A tryptophan on one strand of the target, a DUF3830 family protein, is the landmark of this site, with a tyrosine and a second tryptophan nearby. The binder is a nanobody, numbered sequentially rather than by an antibody scheme. Every structure and outcome here is computed, and none is measured.

Target: MKYIVLKAREIGELKARLLTDKAPETCAKFWEALPLQVSLSTWGDELYGTIPVDIGAENPREEFEIGDIAYWLQGSGFCILYGRTPASTSDKPRLISPGNPLAKIEGDVSVFKGLRGLKLTVEREEE

Starting nanobody: QVQLQESGGGLVAAGGSLRLSCAASGNTFSSLSLGWYRQAPGKERELVASIIGEDITYYADSVKGRFTISRDNAKNTVYLAMASLKPEDTAVYYCAAKSGGDTFGPLGDVDDVDYWGQGTQVTVSS

Predicted structure:
């Protein structure tokens, strides 16, 4: 199991498990690009930002679960999903267009609620 | 730098239609996320519609099925076609843009907007 660590002053540290079973190529390309500094903007209960990783479609979908991290294809985006977005049709997060599964946060995602942007460090966790 | 100028506002009867235009100046129009916000007296400014790239659109629930956002990259213009207007649509409508810098993506919170127009008044009489 490969884990990443999300670090910022506002949230402390959160771990996320890479979803290699759902998107092995996405996870591999993302892993090779770490560590990353990502500037994230808020869109409902989503924080998203462009990352310098070019990844093709892999098991893409628009609807995700709370605590998912997705790679947004249209914008090469790193997307943290913690509730309804403006595109949502239910209580589940929904991207504005398809993205690949990337990771699942292990921990309390309510720390993201109410943030108006975030500068985030993403690192590999030591095994 | 981007400058935005709205036009097309005015007084219209309930059930009527109106088309707002927003002309953008600057050298990066095609890379912008564009949208329309509105602000009624005593209310907070709210997102009405947005467009990313050529055809990815979002609409607030209160305007879905009645309003259509579109863009014409050759004219550097974004439009809001408003139909079946209601008195509660009365507001100042603002054109907004977000550049593709660090965080390319949809318009959302007012704090994410990089450029605002001056606003155009829409008044829907009952």
């Amino acid at each position: 199991m490969k884990y990443i660590v999300l670090k910022a002053r506002e949230i402390g540290e959160l771990k996320a498990r890479l979803l290699t079973d759902k998107a092995p190529e996405t996870c591999a390309k993302f892993w090779e690009a770490l560590p990353l500094q990502v500037s994230l903007s808020t869109w409902g209960d989503e924080l998203y930002g462009t990352i310098p990783v070019d990844i093709g479609a892999e098991n893409p979908r628009e609807e995700f679960e709370i605590g998912d991290i997705a790679y947004w294809l249209q914008g090469s985006g790193f997307c943290i999903l913690y509730g309804r977005t403006p595109a949502s049709t239910s209580d589940k997060p929904r991207l504005i267009s398809p993205g690949n599964p990337l990771a699942k946060i292990e921990g309390d995602v309510s720390v993201f609620k109410g943030l108006r942007g975030l500068k985030l460090t993403v690192e590999r966790e030591e095994e | 730098q981007v400058q935005l100028q709205e036009s097309g506002g005015g007084l219209v009867a309930a059930g009527g239609s109106l088309r707002l235009s927003c002309a953008a100046s600057g050298n990066t129009f095609s890379s912008l996320s564009l949208g329309w916000y509105r602000q009624a007296p005593g209310k907070e400014r709210e997102l009405v519609a947005s467009i990313i790239g050529e055809d990815i659109t979002y609409y607030a629930d209160s305007v879905k099925g009645r309003f259509t956002i579109s863009r014409d990259n050759a004219k550097n213009t974004v439009y809001l076609a408003m139909a079946s207007l209601k008195p509660e649509d009365t507001a100042v409508y603002y054109c907004a843009a977000k550049s593709g810098g660090d965080t390319f993506g949809p318009l959302g919170d007012v704090d994410d907007v990089d450029y605002w127009g001056q606003g155009t008044q829409v008044t829907v009489s009952s």

At the outset, CDR3 runs along the target's W43, Y48 and T50, making backbone hydrogen bonds, while CDR2 lies against the target's W72, Q74, P86 and I96.

The first candidate carries P106→R and G108→Y, and predicted binding is reduced. In CDR3, P106 nestles against the target's W43, Y48 and I96, and G108 grazes W43. The model cannot place the mutant reliably, so crowding by either large side chain is only a guess.

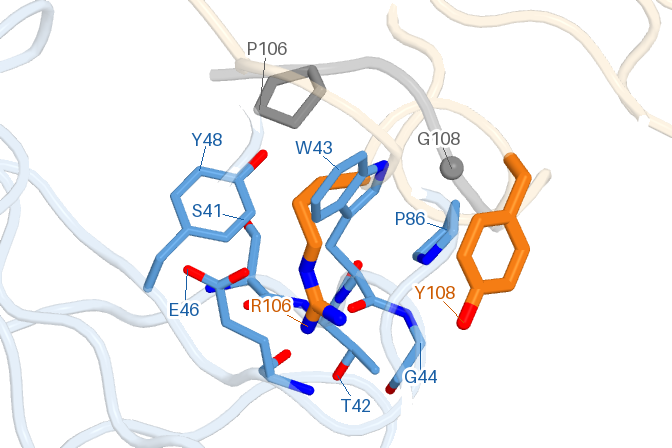
P106→R and G108→Y overlaid on the earlier pose near target W43 and Y48, with old side chains gray, new ones orange and target residues blue. Throughout, dashed lines are the polar contacts of just the one model drawn; only those that persist from model to model count as bonds in the text.

Pairing G105→A with P106→R is predicted to be deleterious. G105 lies lightly against the target's Y48 and W72, and again no dependable pose emerges. The shared arginine may suit these aromatic surroundings poorly.

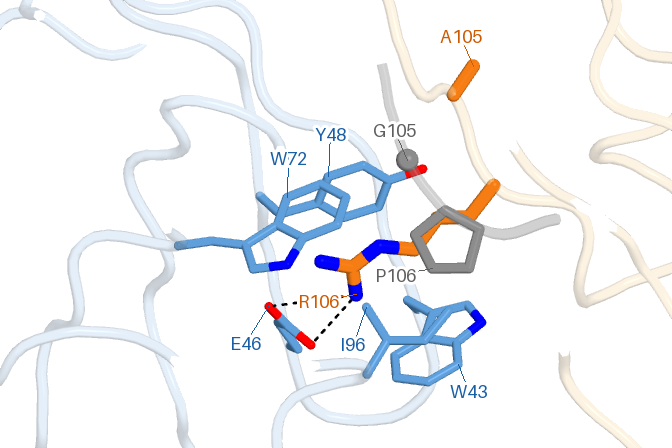
P106→R and G105→A beside target W43, Y48 and W72.

With K98→P and D102→N, the nanobody is less likely to bind, by the model. These CDR3 residues hydrogen-bond to the target's Y48 and the backbone of T50, respectively. Proline cannot replace lysine's donor group, though the mutant's pose is too uncertain to confirm that explanation.

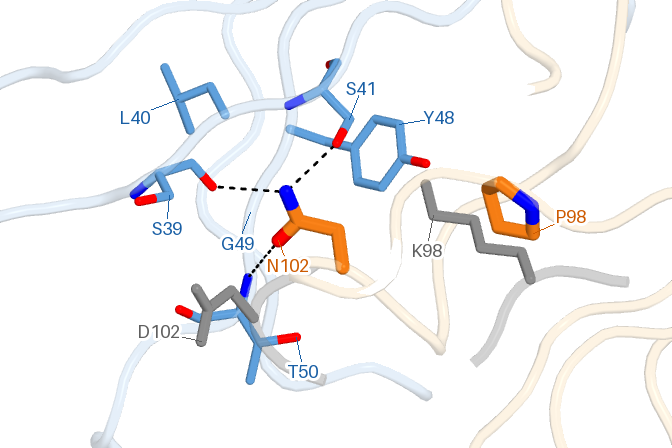
D102→N and K98→P near target Y48 and T50.

Y58→W with D112→E greatly improves the modelled interface. In CDR2, tryptophan keeps tyrosine's contact with the target's P86 and adds a hydrogen bond to its backbone. In CDR3, the longer glutamate bonds to the target's S41, which aspartate only brushes. Backbone bonds to the target's T50 also rearrange, with G101 and D102 gaining and F104 losing. Either mutation could be responsible, and both pass into the running best.

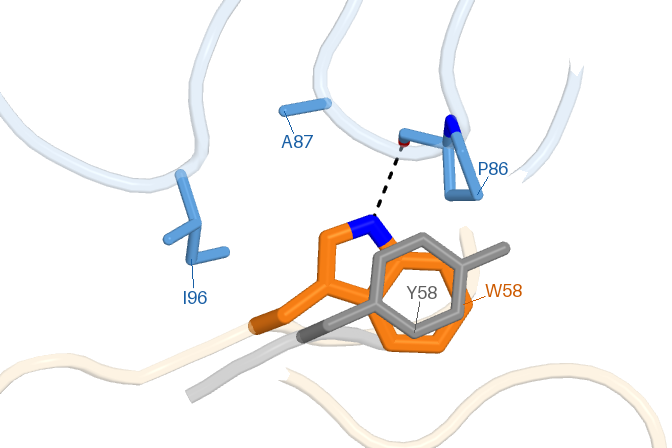
Y58→W beside target P86, A87 and I96.

Reversing one of these with W58→Y, alongside G108→Y, sharply reduces predicted binding. No reliable pose remains. The reversal removes the indole that bonds to the target's P86, but the starting design tolerates tyrosine there, so added bulk near the target's W43 is also suspect.

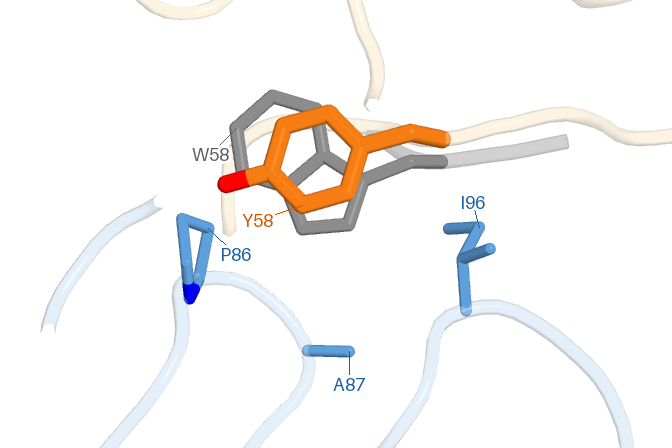
W58→Y beside target P86, A87 and I96.

The combination of I56→T and F104→S is predicted to be strongly deleterious. In CDR2, threonine keeps contact with the target's I96, loses S97 and hydrogen-bonds to Q74. Serine in CDR3 makes a backbone bond to the target's T50 but gives up phenylalanine's packing against W72 and G75, while the binder's G101 and D102 lose their T50 bonds. The new polar contacts apparently cannot repay these losses.

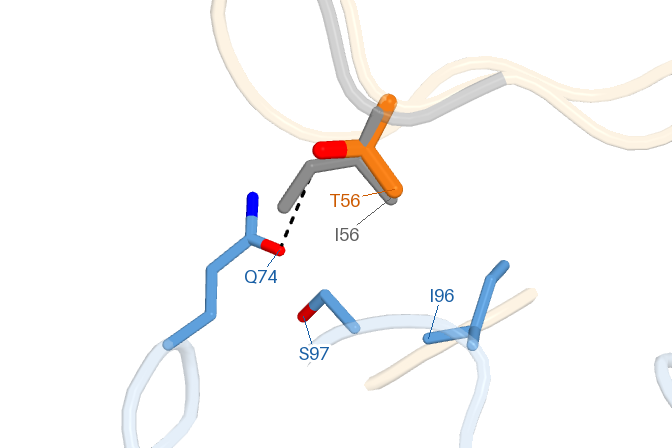
I56→T near target Q74, I96 and S97.

With G101→H and T103→S, the modelled interface deteriorates. Histidine makes no lasting contact where glycine bonded to the target's T50, and the binder's D102 lets go of T50 too. Serine only skims the target's S39–S41 stretch, which threonine both leaned on and hydrogen-bonded to. Together they seem to loosen this part of CDR3.

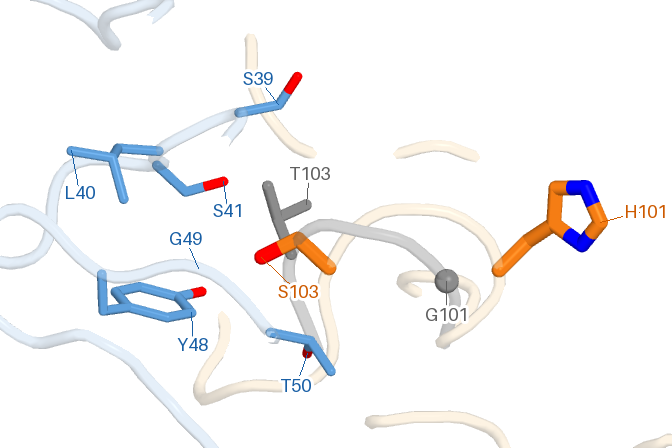
T103→S and G101→H near target S39, S41 and T50.

G53→P plus G101→R leaves the nanobody much less likely to bind, by the model. G53 in CDR2 sits at the edge of the target's Q74, and G101 bonds to T50. Both replacements restrict a flexible backbone, a possible cause that the uncertain pose leaves unconfirmed.

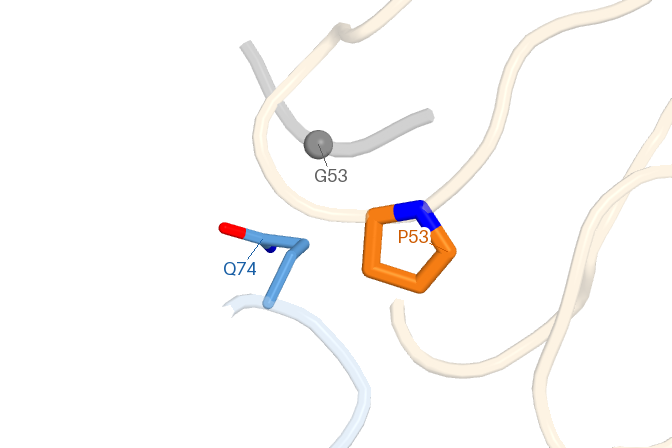
G53→P beside target Q74.

P106→I with D109→F is predicted to be beneficial. Isoleucine keeps the target's W43 and Y48, trades I96 for W72, and makes a backbone bond to Y48. Phenylalanine settles against the target's G44, T85 and P86, whereas aspartate was by now only glancing off R116. Added nonpolar contact plausibly helps, although the whole pose shifts: the binder's I56 takes over target W72 from I52, and K98 bonds to the target's T42 backbone. Both mutations join the running best.

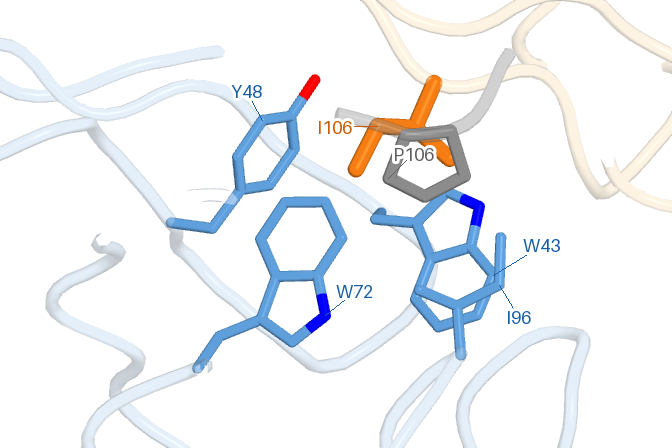
P106→I among target W43, Y48, W72 and I96.

After the conservative swaps K98→R and E112→D, predicted binding is reduced. Arginine preserves the bond to the target's T42. In the shifted pose, E112 rests on the target's W43 and bonds to the G44 backbone, and aspartate seems too short to do either. The binder's I56 also loses target W72.

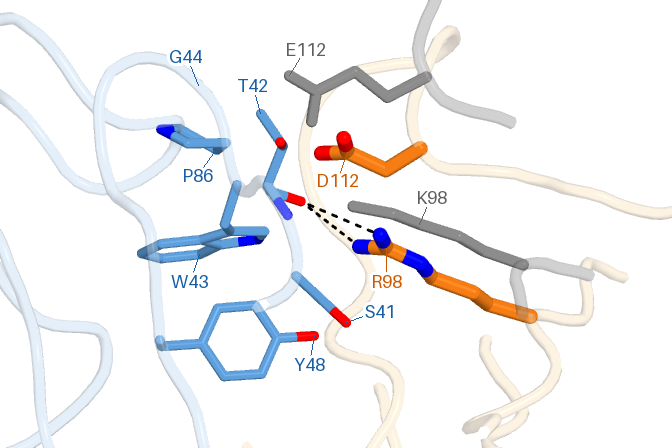
E112→D and K98→R near target T42, W43 and G44.

G108→H with F109→L is predicted to be highly deleterious. The glycine lies close to the target's W43 and P86, and the phenylalanine covers the adjoining loops. With no trustworthy pose, crowding by histidine and loss of the flat ring are both possible causes.

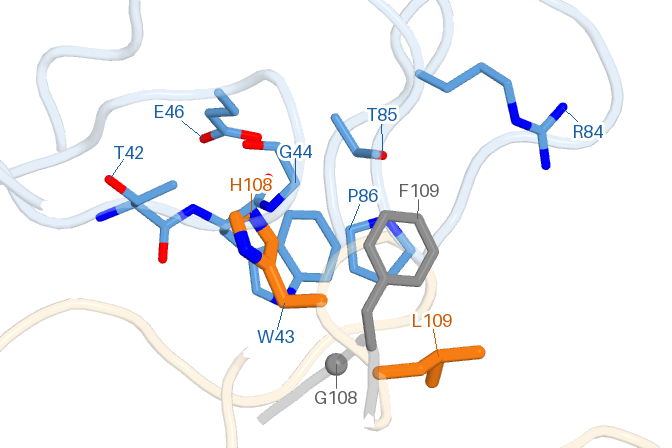
F109→L and G108→H overlaid on the earlier pose near target W43, G44 and P86.

Under W58→A and F109→I, the modelled interface deteriorates severely, and the binder has no settled placement. Two rings disappear: W58, now against the target's I96, and F109, against G44, T85 and P86. Smaller aliphatic groups may not cover those surfaces.

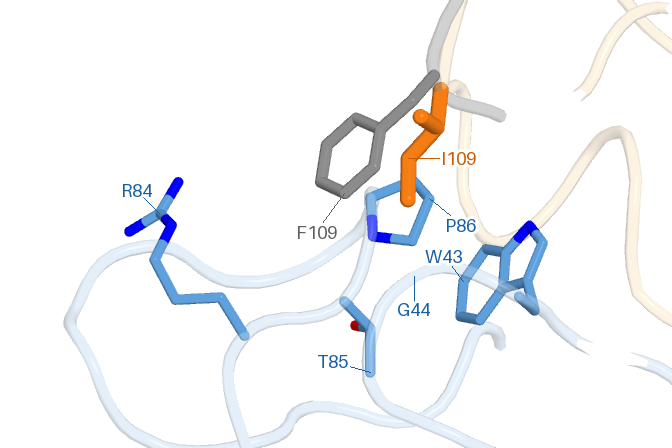
F109→I overlaid on the earlier pose near target G44, T85 and P86.

A candidate with G100→D and L107→Q is far less likely to bind, by the model. G100 brushes the target's S41, and L107 bonds to W43 through its backbone. Glutamine could in principle keep that bond, so these contacts do not explain why the pose becomes uncertain.

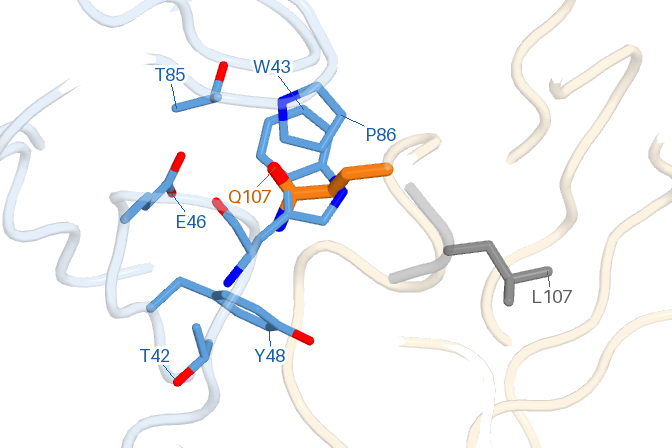
L107→Q overlaid on the earlier pose near target W43 and Y48.

For G105→A with I106→R, predicted binding is greatly reduced. Alanine, like glycine, just grazes the target's Y48. Arginine keeps isoleucine's contacts, reaches the target's I96 and forms a salt bridge with E46, while the binder's K98 and T103 lose target T42 and G49. Partly burying a charge may cost more than the bridge returns.

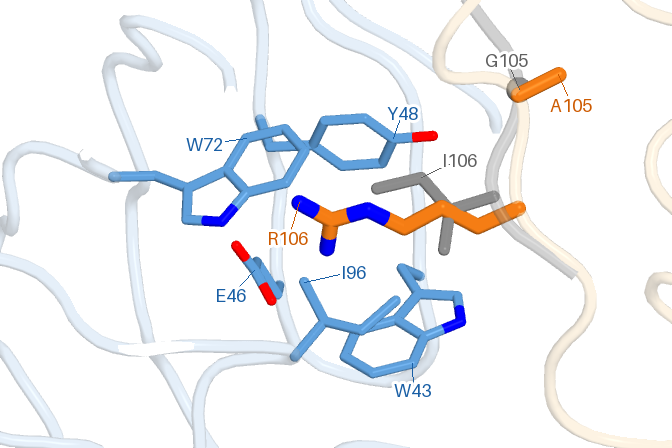
I106→R and G105→A near target W43, E46 and Y48.

K98→R together with I106→R is predicted to be strongly deleterious. R106 again bridges to the target's E46, and new hydrogen bonds form to S41, T42 and W43. However, R98 approaches the like charge of the target's R116, which may hurt. Arginine at 106 fares worse with every partner tried, suggesting a poor fit, though it is never tested alone.

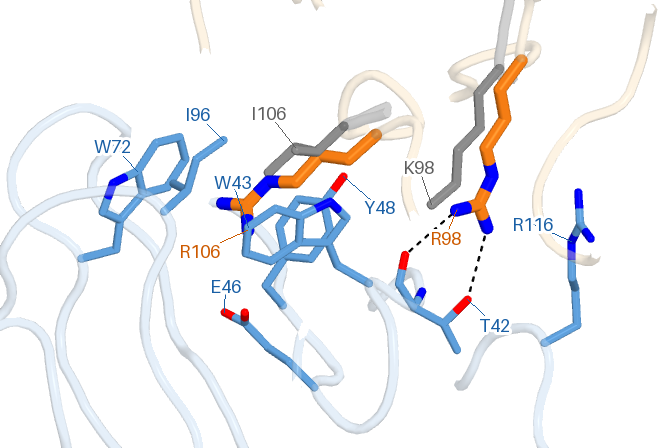
I106→R and K98→R near target T42, E46 and R116.

With I52→L and I106→N, predicted binding is much reduced, and no clear pose results. I52 in CDR2 has only marginal contact with the target's W72 and I96, so the likelier cause is replacing isoleucine with a small polar amide among the target's W43, Y48 and W72.

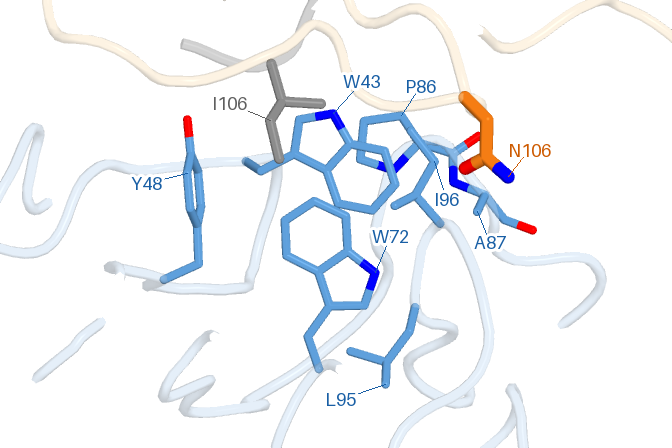
I106→N overlaid on the earlier pose near target W43, Y48 and W72.

The best design overall carries Y58→W, P106→I, D109→F and D112→E. Its predicted binding is greatly improved over the start, though the model is only moderately confident of the interface.

Final nanobody: QVQLQESGGGLVAAGGSLRLSCAASGNTFSSLSLGWYRQAPGKERELVASIIGEDITWYADSVKGRFTISRDNAKNTVYLAMASLKPEDTAVYYCAAKSGGDTFGILGFVDEVDYWGQGTQVTVSS

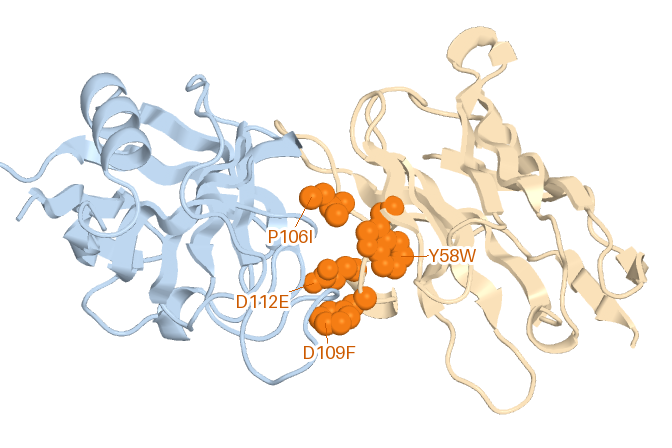
The final complex, with the target pale blue, the binder pale orange and side chains that differ from the start as orange spheres.

For this target, the predictions favor nonpolar cover of its W43, Y48 and W72, supplied by isoleucine at binder position 106 and phenylalanine at 104, with backbone bonds from 104, 106 and 107. They also favor phenylalanine at 109 over the target's G44, T85 and P86, tryptophan at 58 against I96, and isoleucine at 56 against W72 and Q74. The supporting polar contacts come from the binder's K98 to the target's T42 backbone, E112 to the G44 backbone, and D102 to K119.

Because mutations come in pairs, these individual preferences remain inferences. The predictions argue against charged or polar residues at binder position 106, arginine at 98, smaller side chains at 58, 103, 104, 109 or 112, and replacing the CDR3 glycines at 100, 101, 105 and 108. An extra salt bridge or hydrogen bond is not enough here to make a better modelled interface.